Substitutions in a minibinder against a bacterial NFACT domain

The target is a bacterial NFACT RNA binding domain-containing protein.

Target sequence: MARRFVSPDGFTVLVGRSAADNDLLTLKLGEPRDAWLHVAAGSGSHVVVRNPEGLERLPRDTLRFAAALAVSYSKARRGGSVTVHVATCADVSKPRGLPPGKVQLRRFSSVQVSPSRED

Starting binder sequence: MKKYKILFVEIDLFGEENPFLPVQVPKDTKLKEITDEEIEKALNKYGYDIEKYEKSKKLKGKHKIKPDAEI

Structure prediction before any mutation:
């Protein structure tokens, strides 16, 4: 069952718990206009931002919030800046033969997530 | 100009999977300056057991809070 968060703008953000949960979240529970986020390189959770009103663009702070969660729930969450892919669920597909949690993106944009200081 | 920021941190909870949580803090807050009150507010918001946080703090001394991201 996906983890649930609420963005600064009040949008529901869902984070998958496992490879199978990621597939369920992305391919079955995600609506076409929901945002989908995942770190560009390496493994990590799929992140879905619910878009019930069907907005063409979600607020920047909400996308940055969701991208930060994608980093936190990824193997890329070390001290550097991390690239996160942003798409809609409509642009995510799973060709036959891909392992659990692996998908194909038709198109996407990218955002950078800044690390926090430790001290 | 925003008055607050969000730090995404891993919080050590004894005996369970450590959550990665967004913690709302004043803009200039450094990781080491995050208060127990701020952490407990985030734990409550997302349904985590504050008593486990207190137990972890008591057993391990100061909590290990690892930074992930900031917005």
């Amino acid at each position: 069952m996906a983890r649930r968060f609420v963005s600064p703008d009040g949008f529901t953000v869902l984070v998958g718990r496992s490879a199978a949960d990621n597939d369920l979240l992305t391919l079955k529970l995600g609506e076409p206009r929901d945002a989908w986020l995942h770190v560009a390189a390496g493994s990590g959770s799929h992140v879905v931002v619910r878009n019930p009103e069907g907005l063409e663009r979600l607020p920047r702070d909400t996308l940055r919030f969701a991208a930060a969660l994608a980093v936190s729930y990824s193997k890329a969450r070390r001290g550097g800046s991390v690239t996160v892919h942003v798409a809609t669920c409509a642009d995510v597909s799973k060709p036959r033969g891909l392992p659990p949690g692996k998908v194909q993106l038709r198109r996407f944009s990218s955002v950078q997530v800044s690390p926090s200081r430790e001290d | 100009m925003k008055k607050y920021k969000i730090l995404f941190v891993e919080i050590d909870l004894f005996g369970e999977e450590n959550p990665f949580l967004p913690v709302q803090v004043p803009k200039d807050t450094k990781l080491k300056e995050i208060t127990d009150e701020e952490i407990e507010k985030a734990l409550n918001k997302y349904g985590y057991d504050i008593e486990k946080y207190e137990k972890s703090k008591k057993l391990k001394g100061k909590h290990k809070i690892k930074p992930d991201a900031e917005i």

All structures and binding effects described here are computed predictions, not measurements.

The first design pairs L31Q with E70I and is expected to reduce affinity sharply. In the starting binder, L31 grazes target E118, while E70 lies against target S116 and makes a backbone hydrogen bond with it. The variant has no reliable modelled placement, and the two loop substitutions cannot be judged separately.

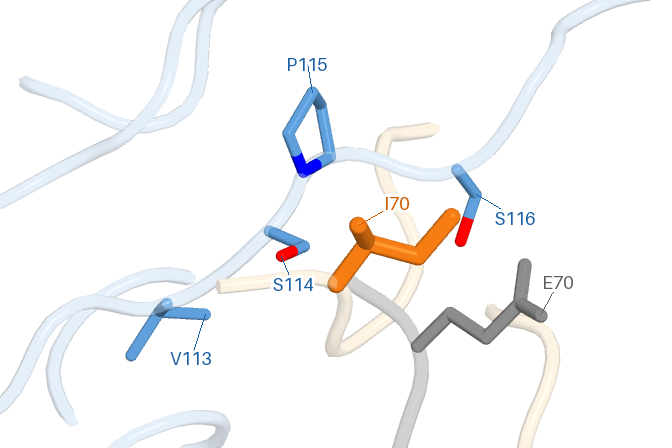
E70I near target V113 through S116, overlaid on the earlier pose, with the old side chain gray, the new one orange and target residues blue. The close-ups each come from a single predicted structure, whose polar contacts are dashed; the description keeps to bonds found in a majority of the models.

P22W is expected to reduce affinity greatly. P22, in the binder's second strand, nestles against target F5 and F65. With tryptophan there is no dependable complex, perhaps because the large indole cannot fit where the compact proline ring sits.

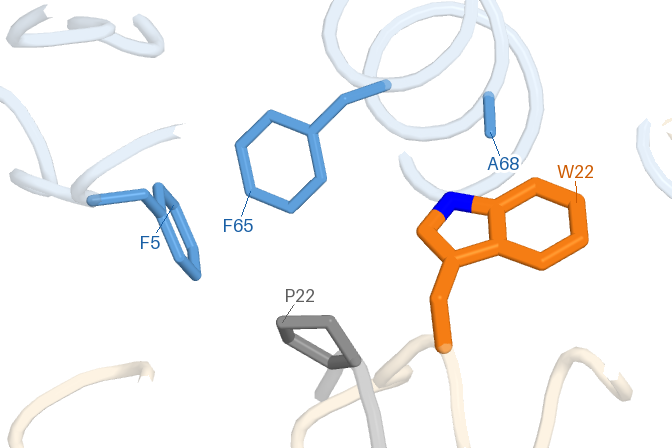
P22W with target F5, F65 and A68.

With L7P, a large drop in affinity is expected. L7, in the binder's first strand, only brushes target S116, yet the variant's binding position becomes uncertain. Proline lacks a backbone NH and may disrupt the strand, whose I6 and F8 both contact target F65.

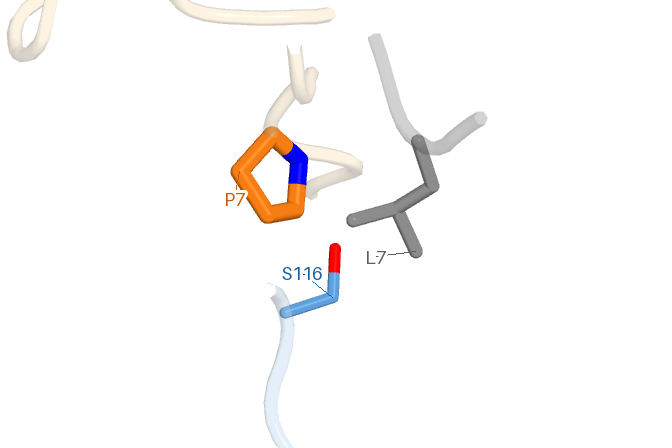
L7P near target S116, overlaid on the earlier pose.

K45I is expected to reduce affinity substantially. K45, in the binder's first helix, has only marginal contact with target V6, and the variant finds no convincing pose. So slight a contact does not explain the result.

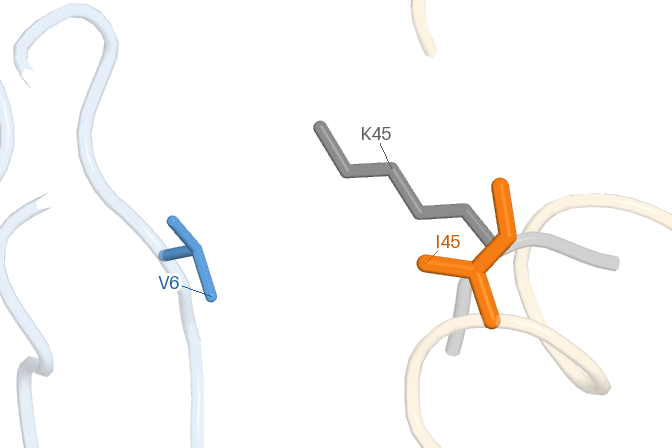
K45I near target V6.

Together, Y46I and P67T are expected to reduce affinity severely. In the starting binder, helix residue Y46 rests on target F5 and loop residue P67 on target S116. The new complex cannot be modelled with confidence. Losing the aromatic pairing could matter, but so could the loop change.

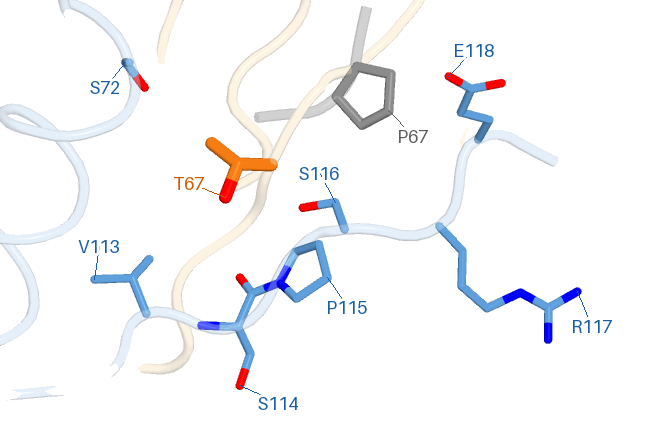
P67T near target S72 and V113 through E118, overlaid on the earlier pose.

L7I is expected to enhance affinity, and it becomes the baseline. Isoleucine skims target S116 just as leucine does, so the contacts offer no explanation. Its β-branched side chain may stabilize the strand, which would also fit the poor result with proline.

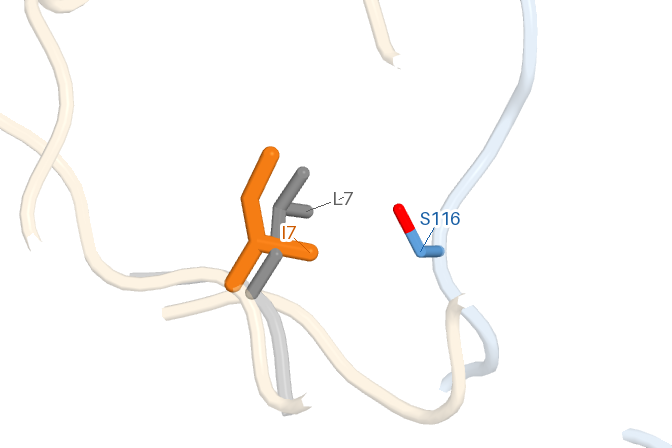
L7I near target S116.

The design combining Y46M and A69T is expected to reduce affinity heavily. In the baseline, Y46 meets target F5 and A69 meets target A68; the variant has no trustworthy pose. Both designs that replace Y46 fare badly, although each carries a second substitution that could be responsible.

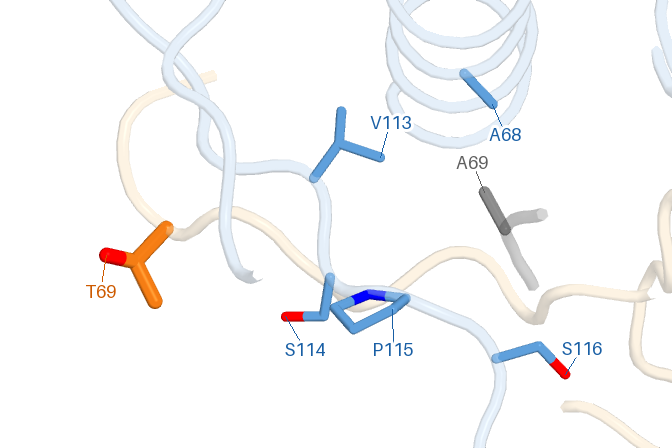
A69T near target A68 and V113 through S116, overlaid on the earlier pose.

E10Y is expected to leave affinity about the same and is not kept. The binder's first strand loses a salt bridge to target R78, and tyrosine finds no lasting partner. Elsewhere, binder K2 approaches the like-charged target R64, while Y46 gains a hydrogen bond to the backbone of target V6. These changes may offset one another, or the bridge may contribute little.

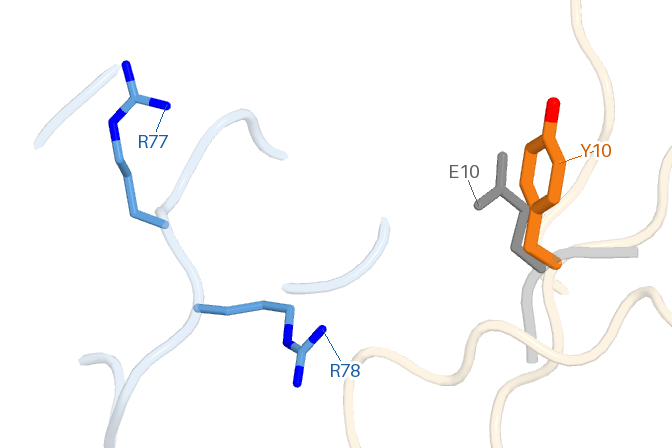
E10Y with target R77 and R78.

P67A is expected to enhance affinity and joins L7I in the baseline. Both proline and alanine make only glancing contact with target R78 and S116 here, while binder Y46 gains the hydrogen bond to the target V6 backbone. Alanine may let the loop settle more easily without adding bulk.

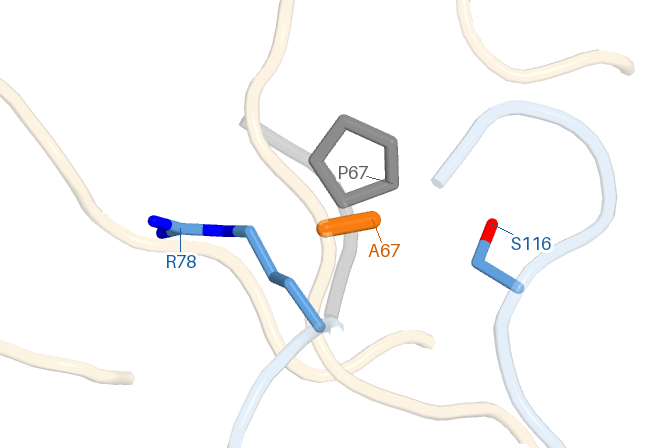
P67A with target R78 and S116.

For K2I, essentially no change in affinity is expected, and the baseline stands. The lysine, in the binder's N-terminal loop, forms a salt bridge with target D61, whereas isoleucine makes no persistent contact. This ion pair appears dispensable.

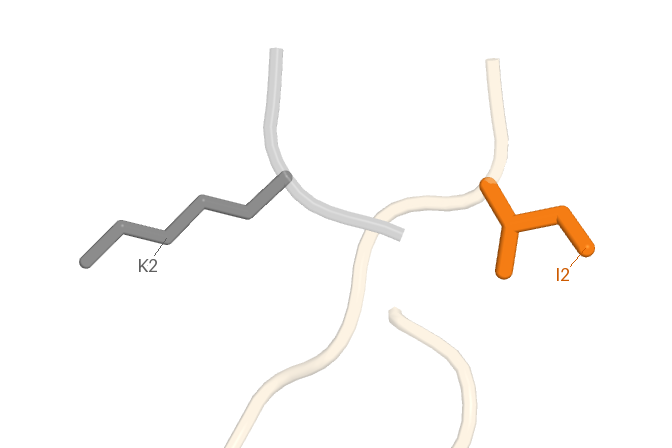
K2I, with the old binder overlaid on the new pose and no target residue close enough to draw.

I71F is expected to reduce affinity considerably. The binder's terminal isoleucine lies against target R64 and F65, and phenylalanine extends that contact to target P8 and D61. However, hydrogen bonds from binder Y46 to the target V6 backbone and from binder D68 to target S72 disappear. The larger ring may gain its contacts by displacing other parts of the binder.

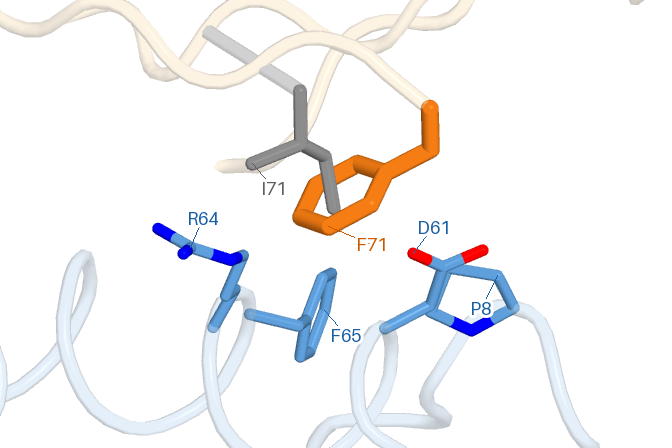
I71F with target P8, D61, R64 and F65, the old binder overlaid on the new pose.

D68F is expected to enhance affinity and is carried forward. The aspartate touches target S72 and R77, with a hydrogen bond to the serine and a salt bridge to target R78. Phenylalanine instead leans against both arginines, whose side chains can pair well with an aromatic face. Binder A69 gains contact with target A68, and binder E70 forms a backbone-to-backbone hydrogen bond with target S114. A better seated tail may outweigh the lost polar interactions, which include Y46's bond to target V6.

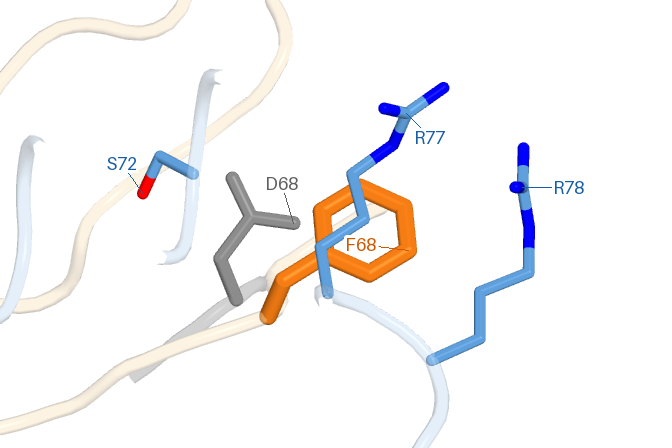
D68F with target S72, R77 and R78.

F8D is expected to reduce affinity drastically. F8 reaches from the binder's first strand onto target helix residues F65, A68 and L69, and the variant has no credible docked position. Aspartate probably both leaves this hydrophobic patch unfilled and brings a charge that is costly to bury.

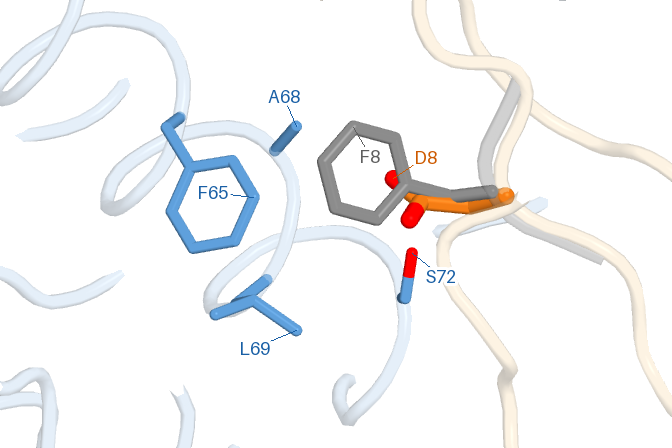
F8D near target F65, A68, L69 and S72, overlaid on the earlier pose.

I6V is expected to reduce affinity. Valine retains the contact with target F65, but the binder loses E17's salt bridge to target R3, A69's contact with target A68 and E70's backbone bond to target S114. Shortening this strand residue by one carbon may shift how the whole binder sits.

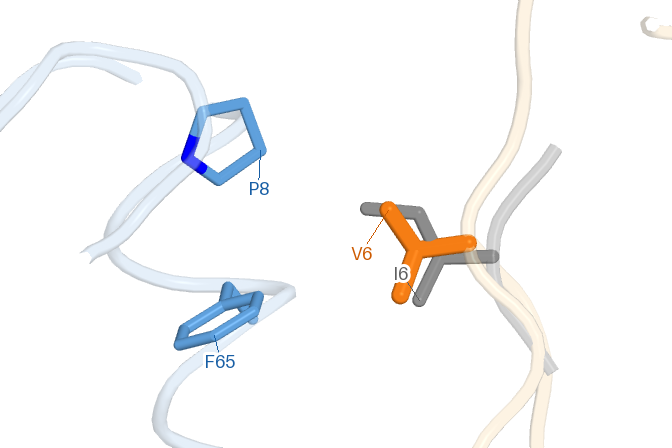
I6V with target P8 and F65.

F68K and I71V together are expected to enhance affinity, and both enter the baseline. Binder residue 68 moves from target R77 and R78 to lie along target V71 and S72, hydrogen bonding to the backbone of target S74 and A76. Lysine suits such a site, with a hydrocarbon stem and an amine that can reach backbone carbonyls. The binder's new V71 keeps contact with target R64 but not F65. Binder Y46 regains its bond to target V6, while binder F20 and L21 lose touch with target R77 and F5, respectively. Neither substitution can be credited alone.

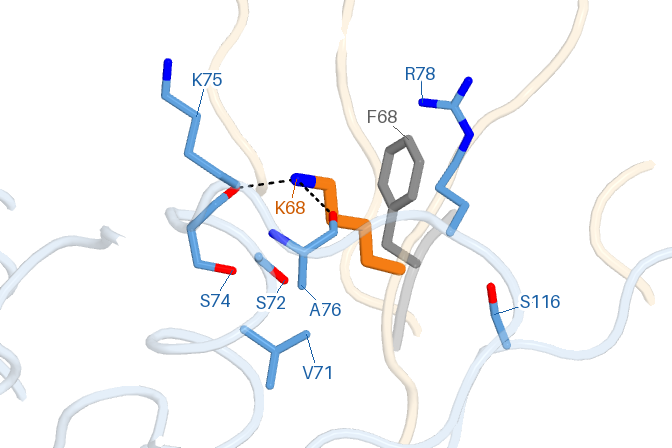
F68K with target V71, S72, S74, K75, A76, R78 and S116.

With A67Q and K68W, a steep reduction in affinity is expected. A67's backbone hydrogen bond with target S116 gives way to a glutamine that touches and hydrogen bonds to the same serine. Tryptophan spreads over target A68, V71, R77 and V113 and bonds to the target backbone at R77 and S116, but lysine's bonds to S74 and A76 are gone. Binder I6, F20 and V71 gain contacts, while binder L31 leaves target S116 and R117 and binder A69 leaves target A68. The added bulk may rearrange the tail unfavorably, through either substitution.

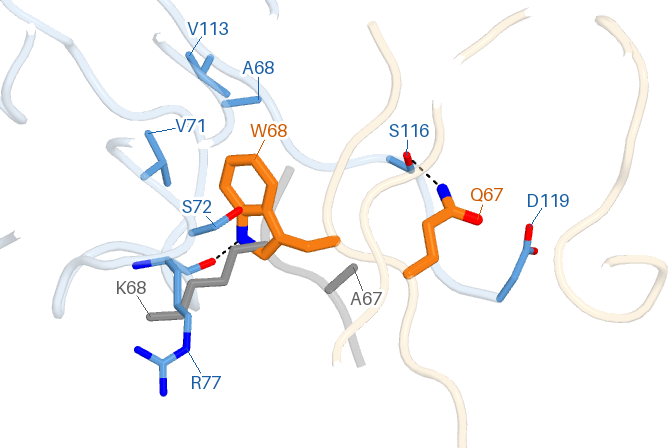
K68W and A67Q with target A68, V71, S72, R77, V113, S116 and D119.

F8Y with A67H is expected to reduce affinity markedly. Tyrosine covers target F65, A68 and L69 as phenylalanine does. Histidine rests against target S116 and E118 without alanine's backbone bond to S116, and binder L31 loses contact with that serine. A hydroxyl on the hydrophobic patch or crowding in the loop could be responsible.

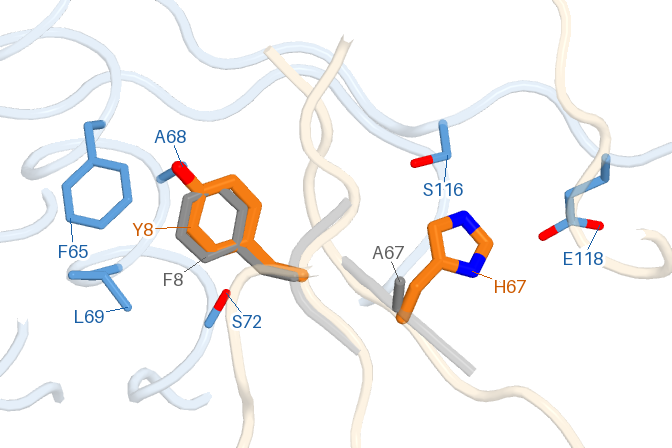
F8Y and A67H with target F65, A68, L69, S72, S116 and E118.

The best design carries L7I, P67A, D68K and I71V relative to the start. It is expected to enhance affinity greatly, and its interface is modelled with confidence.

Final binder sequence: MKKYKIIFVEIDLFGEENPFLPVQVPKDTKLKEITDEEIEKALNKYGYDIEKYEKSKKLKGKHKIKAKAEV

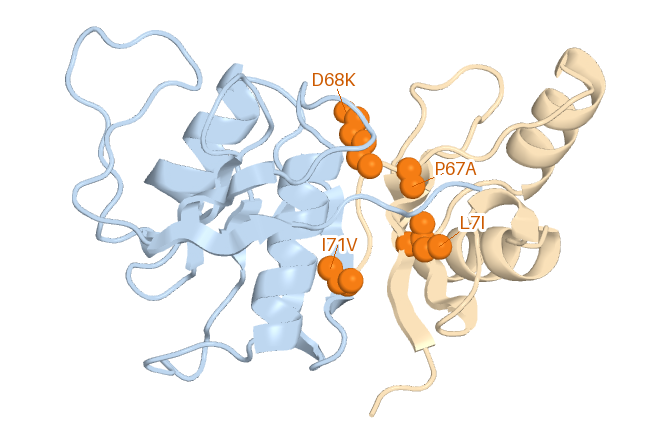
The final complex, with the target pale blue, the binder pale orange and side chains that differ from the start as orange spheres.

The predictions favor closely fitted hydrophobic side chains over target F5, F65, A68 and L69: isoleucine at binder position 6, phenylalanine at 8 and proline at 22, supported by strand-forming isoleucine at 7. Y46 beside target F5 and V6 seems worth retaining, though it is never changed alone. F20, which is not varied, covers target S72 and Y73.

In the binder's tail, the predictions favor small alanine at 67, with backbone hydrogen bonds from positions 67 and 70 to target S116 and S114. At 68, phenylalanine is preferred to aspartate, and lysine reaching the target backbone at S74 and A76 does better still when paired with valine at 71. The salt bridges from binder K2 and E10 appear less important.

The changes to avoid are proline at 7, a shorter side chain at 6, aspartate at 8, isoleucine at 45 and large rings at 22 or 71. Larger residues at 67 are also suspect, though they appear only in paired substitutions. Against this target, extra contact from a bulkier side chain does not reliably improve predicted affinity.